# Reading a nanobody interface on an alpha amylase C-terminal domain protein

Our target is an alpha amylase C-terminal domain-containing protein from Blautia, or possibly one domain of it: MYAFLRKSDKEEILTVLNFDSIDLHNYEIQLPKHKHAVLLLDSNSKLFGGPGTNHYTFKNGSLELQIGHFSGQYFLLK

Our starting binder is this nanobody: EVQLQASGGGLVQPGGSLRLSCAASGITLSTFQTSWYRQAPGKQREVVATILNKDLITYQDSVEGRFTISRDMAKNTVYLQMNSLKPEDTAVYFCNARSQGRRLLDYWGQGTQVTVSS

Backbone model:
Amino acid sequence: MYAFLRKSDKEEILTVLNFDSIDLHNYEIQLPKHKHAVLLLDSNSKLFGGPGTNHYTFKNGSLELQIGHFSGQYFLLK
Amino acid sequence: EVQLQASGGGLVQPGGSLRLSCAASGITLSTFQTSWYRQAPGKQREVVATILNKDLITYQDSVEGRFTISRDMAKNTVYLQMNSLKPEDTAVYFCNARSQGRRLLDYWGQGTQVTVSS
Repeated sequence: MYAFLRKSDKEEILTVLNFDSIDLHNYEIQLPKHKHAVLLLDSNSKLFGGPGTNHYTFKNGSLELQIGHFSGQYFLLK
Repeated sequence: EVQLQASGGGLVQPGGSLRLSCAASGITLSTFQTSWYRQAPGKQREVVATILNKDLITYQDSVEGRFTISRDMAKNTVYLQMNSLKPEDTAVYFCNARSQGRRLLDYWGQGTQVTVSS
């Protein structure tokens, strides 16, 4: 698993990459600066021929996500 | 046996600096998300700094620019450098290591007291 932030003038984008051969179901990232996360892109989505977009929650500065094997996700952080 | 040993707290004047250390045994910190939490009297424990990897280091707004989280992989230790300390930074500070892979693991160190007062 690898993750990084990209900042622009008004946006922070979190990229999450799962390089493992297993799906992860309760992957948690602490993001104490932000109040909201919006999933912009999931490489598992049906738009990319995948099985479907994964679920996530964001509560109290904690992003809990599901991410498929060999997959990536983009989140807009607010 | 997994242990996280937090140290480096103390009494400092406003504007002072402290460096907290959290030495790990029984795990390799590079495979964990490592965080510093703090708890002030009568308040809930809150996360102040988190490092997942070198490209994901985040801070609570109130400490950003003043606190720096880092890791020394050779010493298997996570640090919190605290500069420009304020009375509102007074709390018990805890280190946490949380698994990000195949198993959900969650380890806590004992707290170290930081007191900032004139």

Let's look at the site, numbering each chain sequentially rather than by an antibody scheme. The binder's CDR2 lies along the target strand from Tyr2 to Leu5 and reaches across to Gln30, Leu31 and Pro32. CDR1 hydrogen-bonds to the target backbone at Glu28 and Gln30, while CDR3 meets target Asp20, Ile22, Tyr27 and Glu28.

Every structure and change in binding here is computed, not measured. Each variant is built on the best design so far, which I'll call the template, and is compared with it.

## CDR2 and CDR3 along the target strands

We begin with p.Asn53Leu/p.Tyr59Arg, under which predicted binding is severely impaired. In the template, binder Asn53 rests against target Tyr2 and hydrogen-bonds to the Ala3 backbone, while binder Tyr59 only grazes target Pro32 and Lys33. A leucine side chain cannot make that bond, but the variant has no reliable pose, and either swap could be responsible.

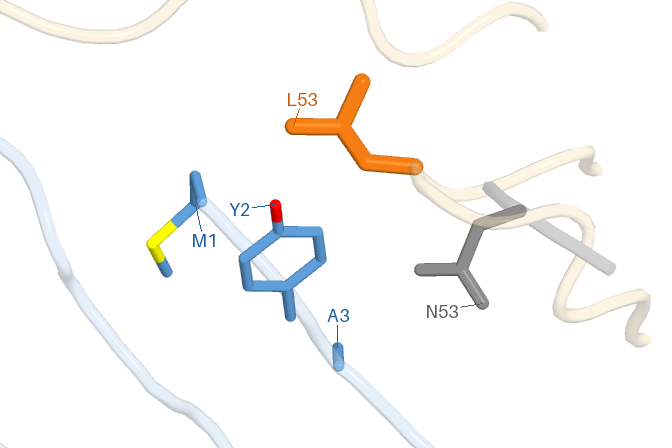
The p.Asn53Leu swap beside target Met1, Tyr2 and Ala3, with the old side chain gray, the new one orange and the target blue. These views use one predicted model apiece and draw its polar contacts as dashes; a bond that most other predictions lack is treated as absent in the text.

Modelled binding after p.Asn53Thr/p.Asp55Gly is much weaker. Binder Asp55 had hydrogen-bonded to target Tyr2, touched Phe4 and paired its backbone with that of Leu5. Glycine may loosen this stretch, and threonine may not reach as asparagine does, though the complex is too uncertain to tell.

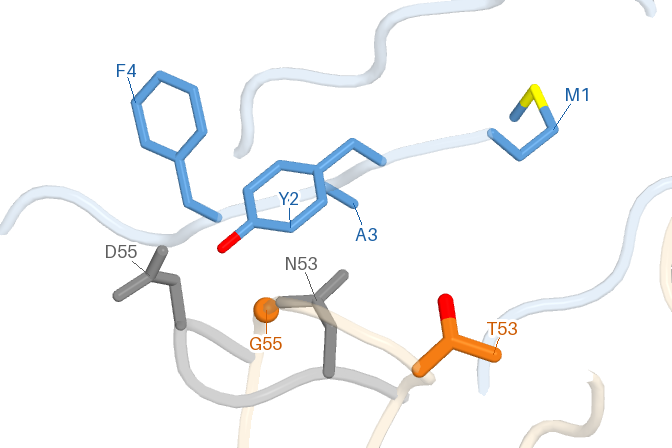
The p.Asn53Thr/p.Asp55Gly variant laid onto the template's pose, with target Met1 through Phe4.

With p.Leu56Ser/p.Gln100Met, predicted binding improves greatly. Binder Leu56 lay against target Ala3, Phe4 and Leu5; serine keeps the latter two and adds a hydrogen bond to the Leu5 backbone. Binder position 100 gives up its bond to target Tyr27, and the methionine settles against Met1 and Ile29, pairing backbones with Met1.

Nearby, binder Tyr37 and Thr50 gain contacts with target Gln30, although binder Asp55 lets go of target Tyr2 and Phe4. A small hydroxyl plausibly suits exposed strand backbone, and a flexible nonpolar chain suits a greasy patch, but we cannot divide the credit. Both swaps enter the template.

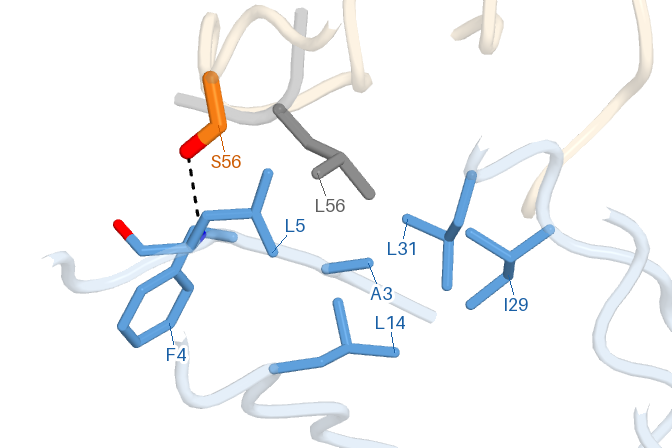
The p.Leu56Ser swap among target Ala3, Phe4, Leu5, Leu14, Ile29 and Leu31.

Given p.Gly101Tyr, computed binding drops. The binder backbone at 101 still hydrogen-bonds to target Tyr27, but the corresponding bond from binder Leu104 disappears. Perhaps replacing glycine disturbs the way the loop curls around that target side chain.

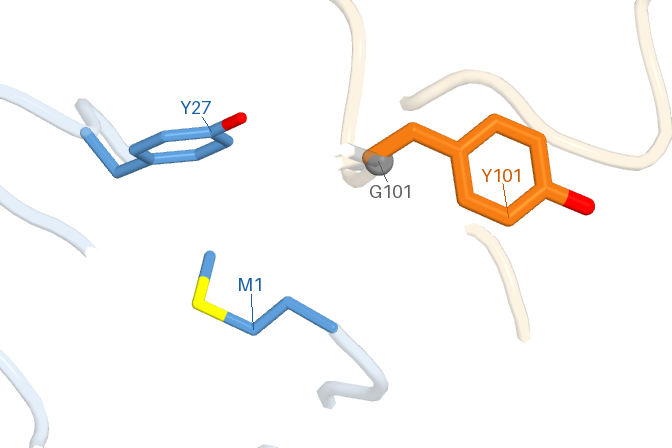
The p.Gly101Tyr swap with target Met1 and Tyr27.

The p.Thr50Gln/p.Lys54Ile pair badly compromises predicted affinity. Binder Thr50 had touched target Gln30 and bonded to its backbone, while binder Lys54 lay along target Tyr2 through Phe4. No dependable pose emerges. Glutamine may be too long for threonine's bond, or branched isoleucine may fit the strand poorly.

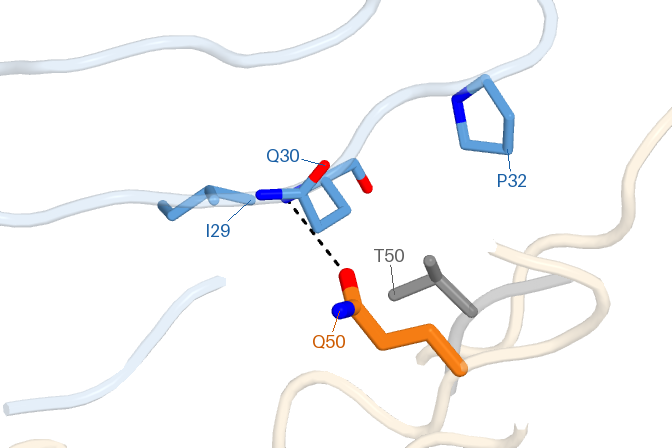
The p.Thr50Gln swap near target Ile29, Gln30 and Pro32.

Take p.Leu52Val/p.Thr58Tyr, and the binder is expected to bind far less readily. In the template, binder Leu52 covers target Ala3 through Leu5, and binder Thr58 sits against target Leu5, Leu31 and Pro32. Shortening one and enlarging the other could spoil a close fit, but the variant cannot be placed with confidence.

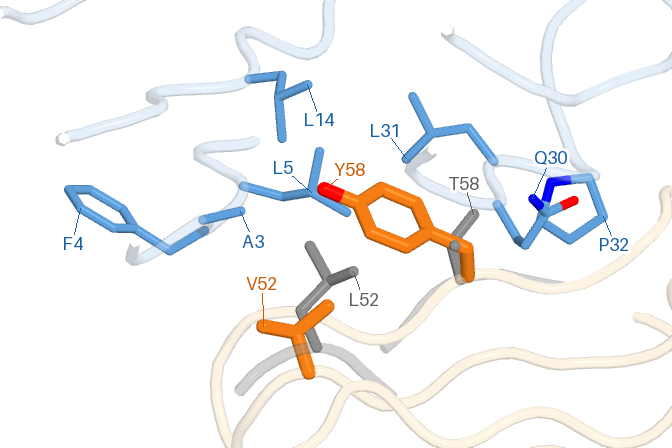
The p.Leu52Val/p.Thr58Tyr variant overlaid on the template's pose, with target Ala3 through Leu5 and Gln30 through Pro32.

Under p.Met100Phe, predicted binding is impaired. Phenylalanine keeps the contacts with target Met1 but loses Ile29. The backbones of binder residues 101 through 103 also release target Tyr27, although binder Ser99 picks it up. A rigid ring seems to suit this spot less well than flexible methionine.

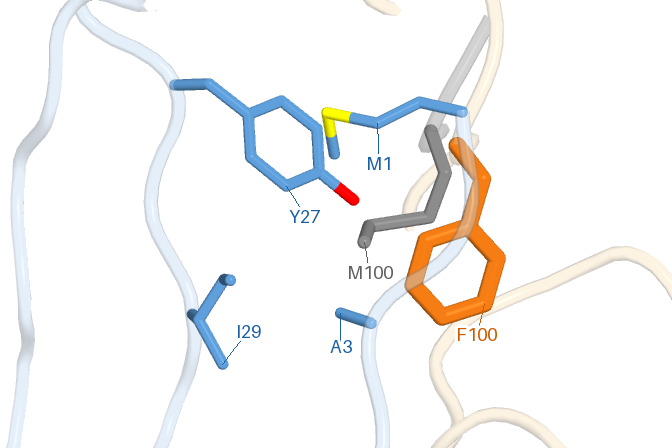
The p.Met100Phe swap with target Met1, Ala3, Tyr27 and Ile29.

After p.Thr50Asp/p.Leu52Ile, modelled binding is far weaker, and there is no trustworthy pose. Aspartate brings a charge to where binder Thr50 met the target Gln30 backbone, and isoleucine reshapes the side chain facing target Ala3 through Leu5. This variant cannot separate those effects.

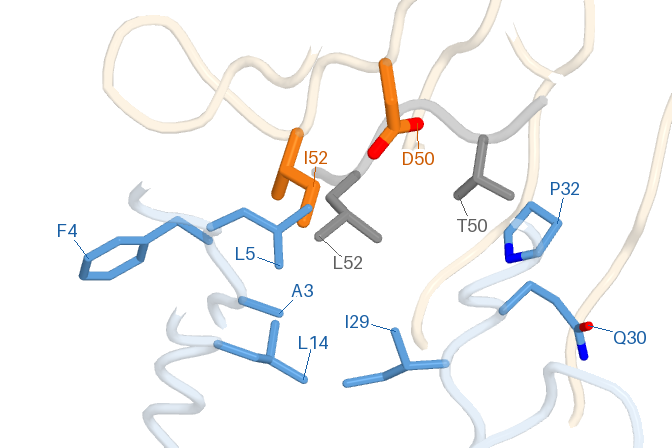
The p.Thr50Asp/p.Leu52Ile swaps near target Ala3 through Leu5, Ile29, Gln30 and Pro32.

## CDR1 and the neighboring loops

With p.Thr34Val, predicted binding improves. Neither residue makes a lasting contact with the target, so the contacts don't explain the gain. Exchanging a hydroxyl for a methyl might help the nanobody's own packing. Val34 joins the template.

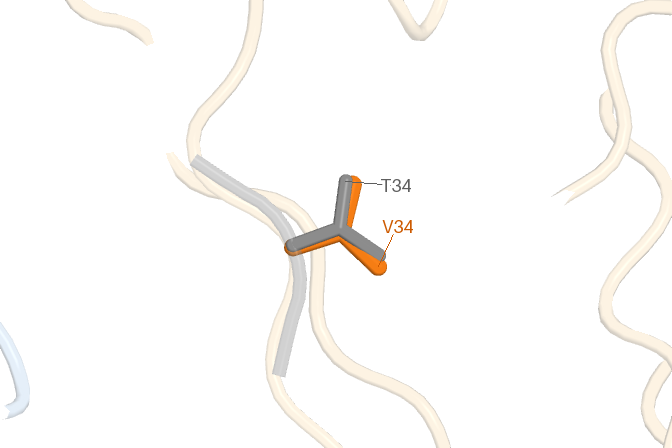
The p.Thr34Val swap, with no target residue close enough to draw.

Given p.Gly101Phe, computed binding drops sharply. Binder position 101 loses its backbone bond to target Tyr27 and merely brushes Leu24, and binder Arg102 loses its bond to target Ser21. Both aromatic replacements have now fared worse, suggesting that this turn needs glycine's small size or flexibility.

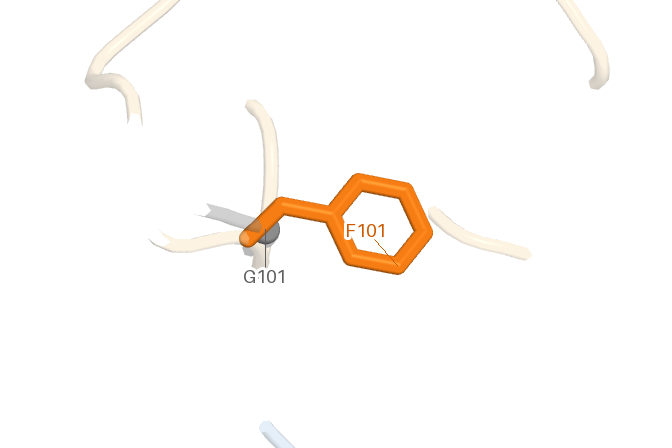
The p.Gly101Phe swap, with no target residue in drawing range.

The p.Leu52Lys/p.Tyr59Phe pair severely compromises expected affinity, leaving no convincing pose. Binder Leu52 had rested on target Ala3 and Leu5, a nonpolar surface where a charge would probably be costly. Binder Tyr59 was only at the fringe, though neither swap is tested alone.

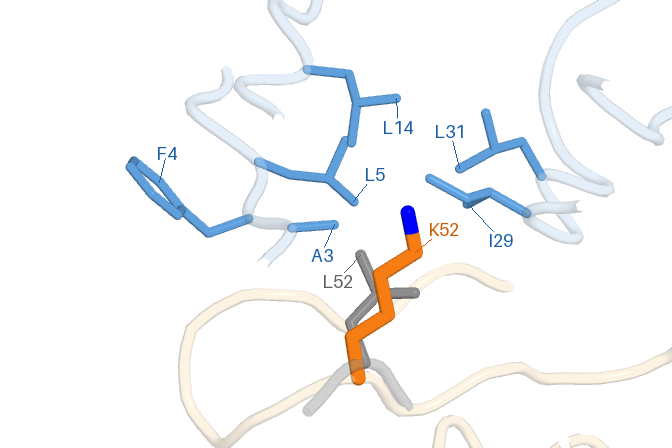
The p.Leu52Lys swap laid onto the template's pose, near target Ala3 through Leu5, Leu14, Ile29 and Leu31.

Take p.Tyr59Phe/p.Leu104Met, and the binder is predicted to bind about as before. Binder Phe59 skims target Pro32 and Lys33 just as tyrosine did. Binder Met104 keeps leucine's packing and backbone bond with target Tyr27 but loses Asn26. Phe59 is therefore tolerable, at least in this company, and the template stays unchanged.

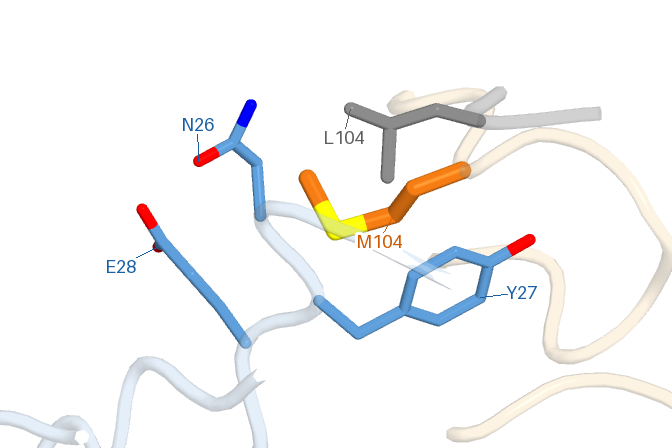
The p.Leu104Met swap beside target Asn26, Tyr27 and Glu28.

Under p.Phe32Tyr/p.Leu52Ile, modelled binding is essentially preserved. Binder position 32 has no persistent target contact either way. Binder Ile52 keeps target Ala3 but loses Leu5, and its CDR2 neighbors slip off target Met1 and Tyr2, while binder Ser35 gains target Gln30. An aliphatic side chain of leucine's size can apparently serve here, but we keep the template.

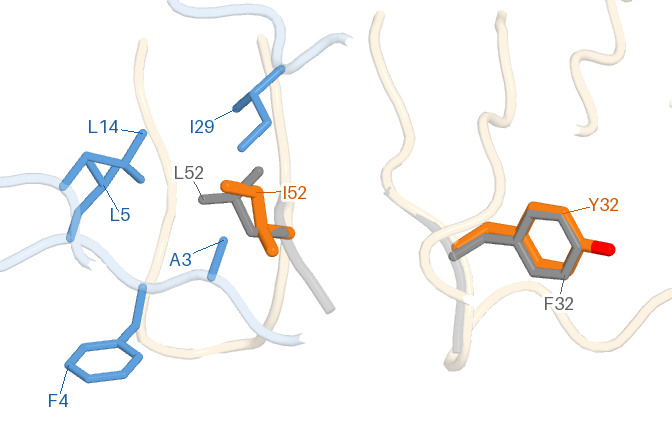
The p.Phe32Tyr/p.Leu52Ile swaps with target Ala3 through Leu5, Leu14 and Ile29.

## Around target Tyr27

After p.Leu104Asn/p.Asp106Asn, predicted binding is stronger. Where binder Leu104 simply leaned on target Asn26, asparagine hydrogen-bonds to that residue's backbone, and the Tyr27 contacts remain. Binder position 106 has no stable target contact before or after, but it sheds a negative charge. Either change could help, and both go into the template.

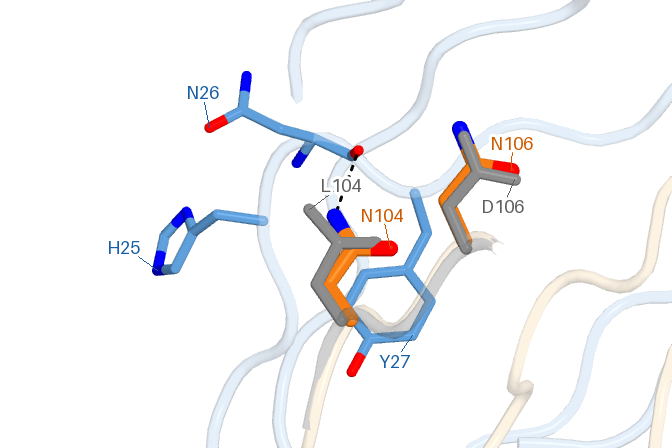
The p.Leu104Asn/p.Asp106Asn swaps with target His25, Asn26 and Tyr27.

With p.Tyr59Trp/p.Ser99Ile, computed binding worsens greatly. Binder Trp59 gains a backbone bond with target Lys33, while binder position 99 loses its faint touch on target Tyr27. Elsewhere, binder Gln33 loses its bond to the target Glu28 backbone, and binder Tyr37 and Lys54 lose packing against target Gln30 and Phe4, respectively. The added bulk may shift the wider interface.

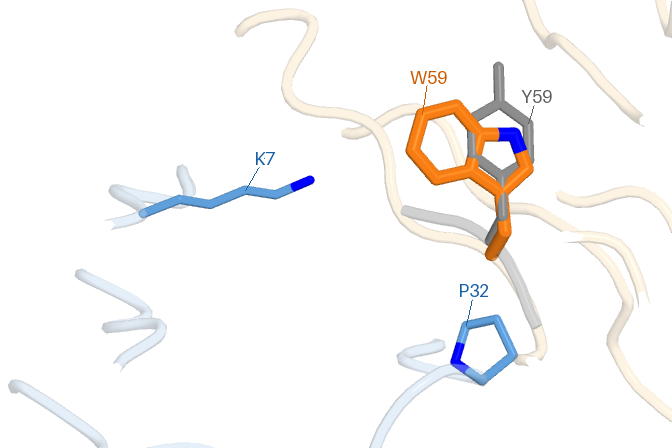
The p.Tyr59Trp swap near target Lys7 and Pro32.

Given p.Ser99Trp, predicted binding drops. For all its size, tryptophan only grazes target Tyr27, as serine did. Binder Leu52 and Met100 even gain packing against the target, so the contacts leave this result unexplained.

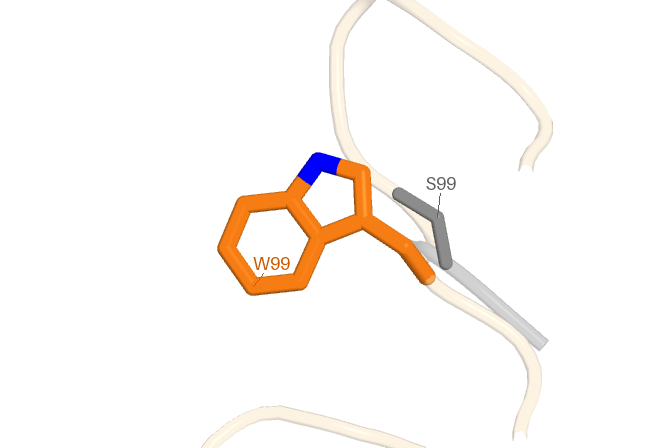
The p.Ser99Trp swap, with no target residue near enough to show.

The p.Arg102Met swap heavily compromises modelled affinity. Binder Arg102 had formed a salt bridge with target Asp20 and a hydrogen bond with Ser21; methionine retains only the packing against Ile22. The backbone bonds from binder residues 101 through 104 to target Tyr27 vanish too. I read this as arginine's charged tip anchoring the whole loop.

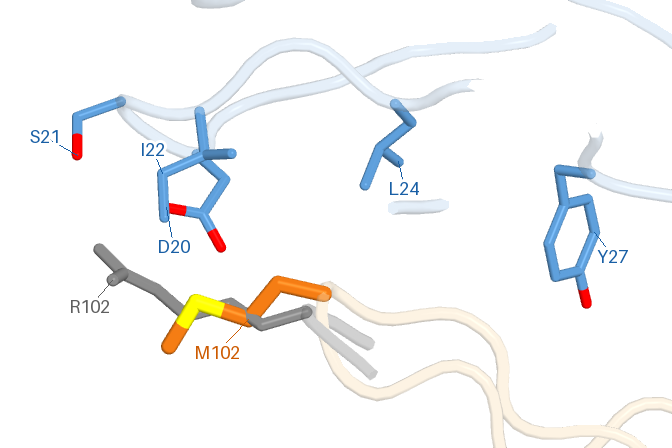
The p.Arg102Met swap with target Asp20, Ser21, Ile22, Leu24 and Tyr27.

## The surface at target Ala3, Leu5 and Gln30

Take p.Leu52Tyr, and the binder is expected to bind much less readily. Leucine fitted against target Ala3 and Leu5, whereas tyrosine yields no credible pose. This swap stands alone, so position 52 itself matters, probably because a large ring with a polar tip cannot fit there.

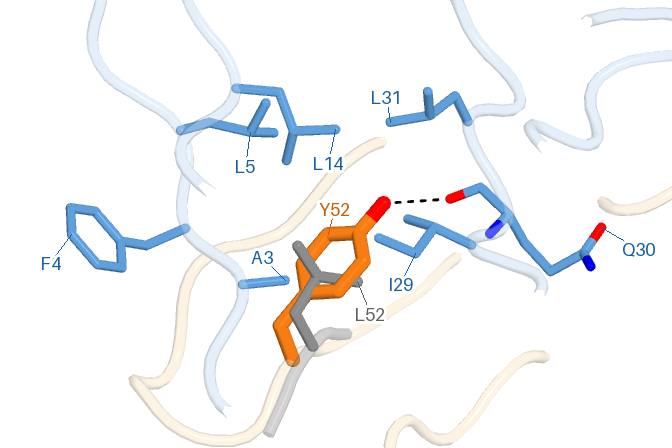
The p.Leu52Tyr swap among target Ala3 through Leu5, Leu14 and Ile29 through Leu31.

Under p.Thr50Arg/p.Arg98Gln, predicted binding is severely impaired, and the pose is uncertain. Arginine may crowd the place where binder Thr50 bonded to the target Gln30 backbone, while glutamine cannot reproduce the salt bridge from binder Arg98 to target Glu28. Every variant replacing Thr50 fares badly, though each carries a second swap.

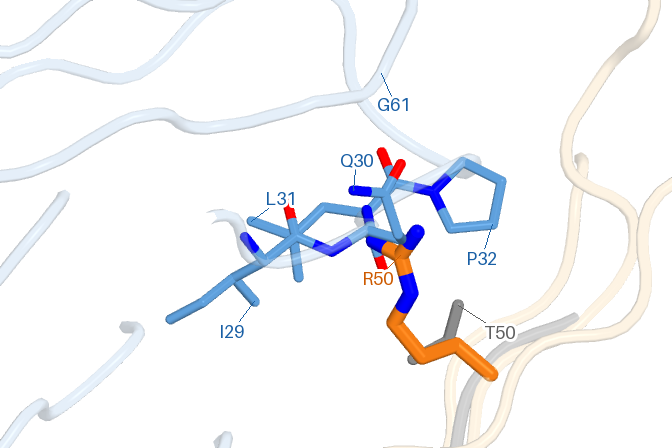
The p.Thr50Arg swap laid onto the template's pose, with target Ile29 through Pro32 and Gly61.

## The whole interface

The best design carries p.Thr34Val/p.Leu56Ser/p.Gln100Met/p.Leu104Asn/p.Asp106Asn. It is predicted to bind far better than the start, with a confidently modelled interface.

Here is its sequence: EVQLQASGGGLVQPGGSLRLSCAASGITLSTFQVSWYRQAPGKQREVVATILNKDSITYQDSVEGRFTISRDMAKNTVYLQMNSLKPEDTAVYFCNARSMGRRNLNYWGQGTQVTVSS

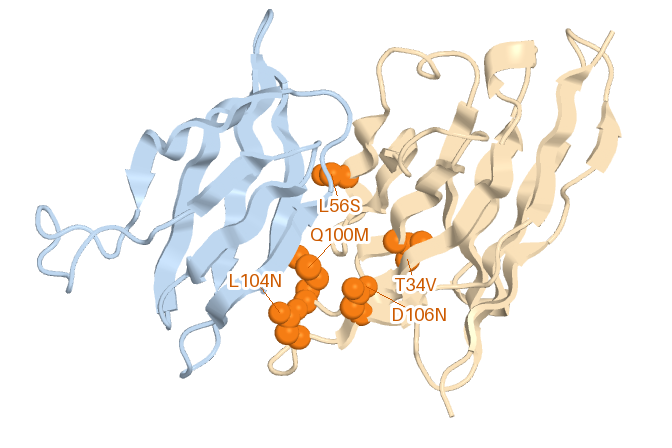
The final complex, with the target pale blue, the binder pale orange and side chains that differ from the start as orange spheres.

So what does this target want? Along its first strand, the predictions favor a leucine-sized aliphatic side chain at binder position 52, with Asn53 and Ser56 hydrogen-bonding to target backbone. Around target Gln30 through Pro32, they favor keeping the binder's compact Thr50 and Thr58, supported by Gln33, Tyr37 and Val47. Binder Asp61 and Glu64 pair with target Lys33, and binder Val34 helps without a steady contact.

In CDR3, the predictions favor flexible methionine at 100, glycine at 101 and arginine at 102 facing target Asp20, with the loop's backbone gathered around target Tyr27. They also favor asparagines at binder positions 104 and 106, tested only together, and the best design keeps Arg98 opposite target Glu28.

They argue against aromatic rings at binder positions 52 and 99 through 101, and against losing the arginine at 102. More tentatively, because those swaps came in pairs, they discourage long or charged side chains at 50, a shorter or charged one at 52, bulk at 58 and replacing Asn53.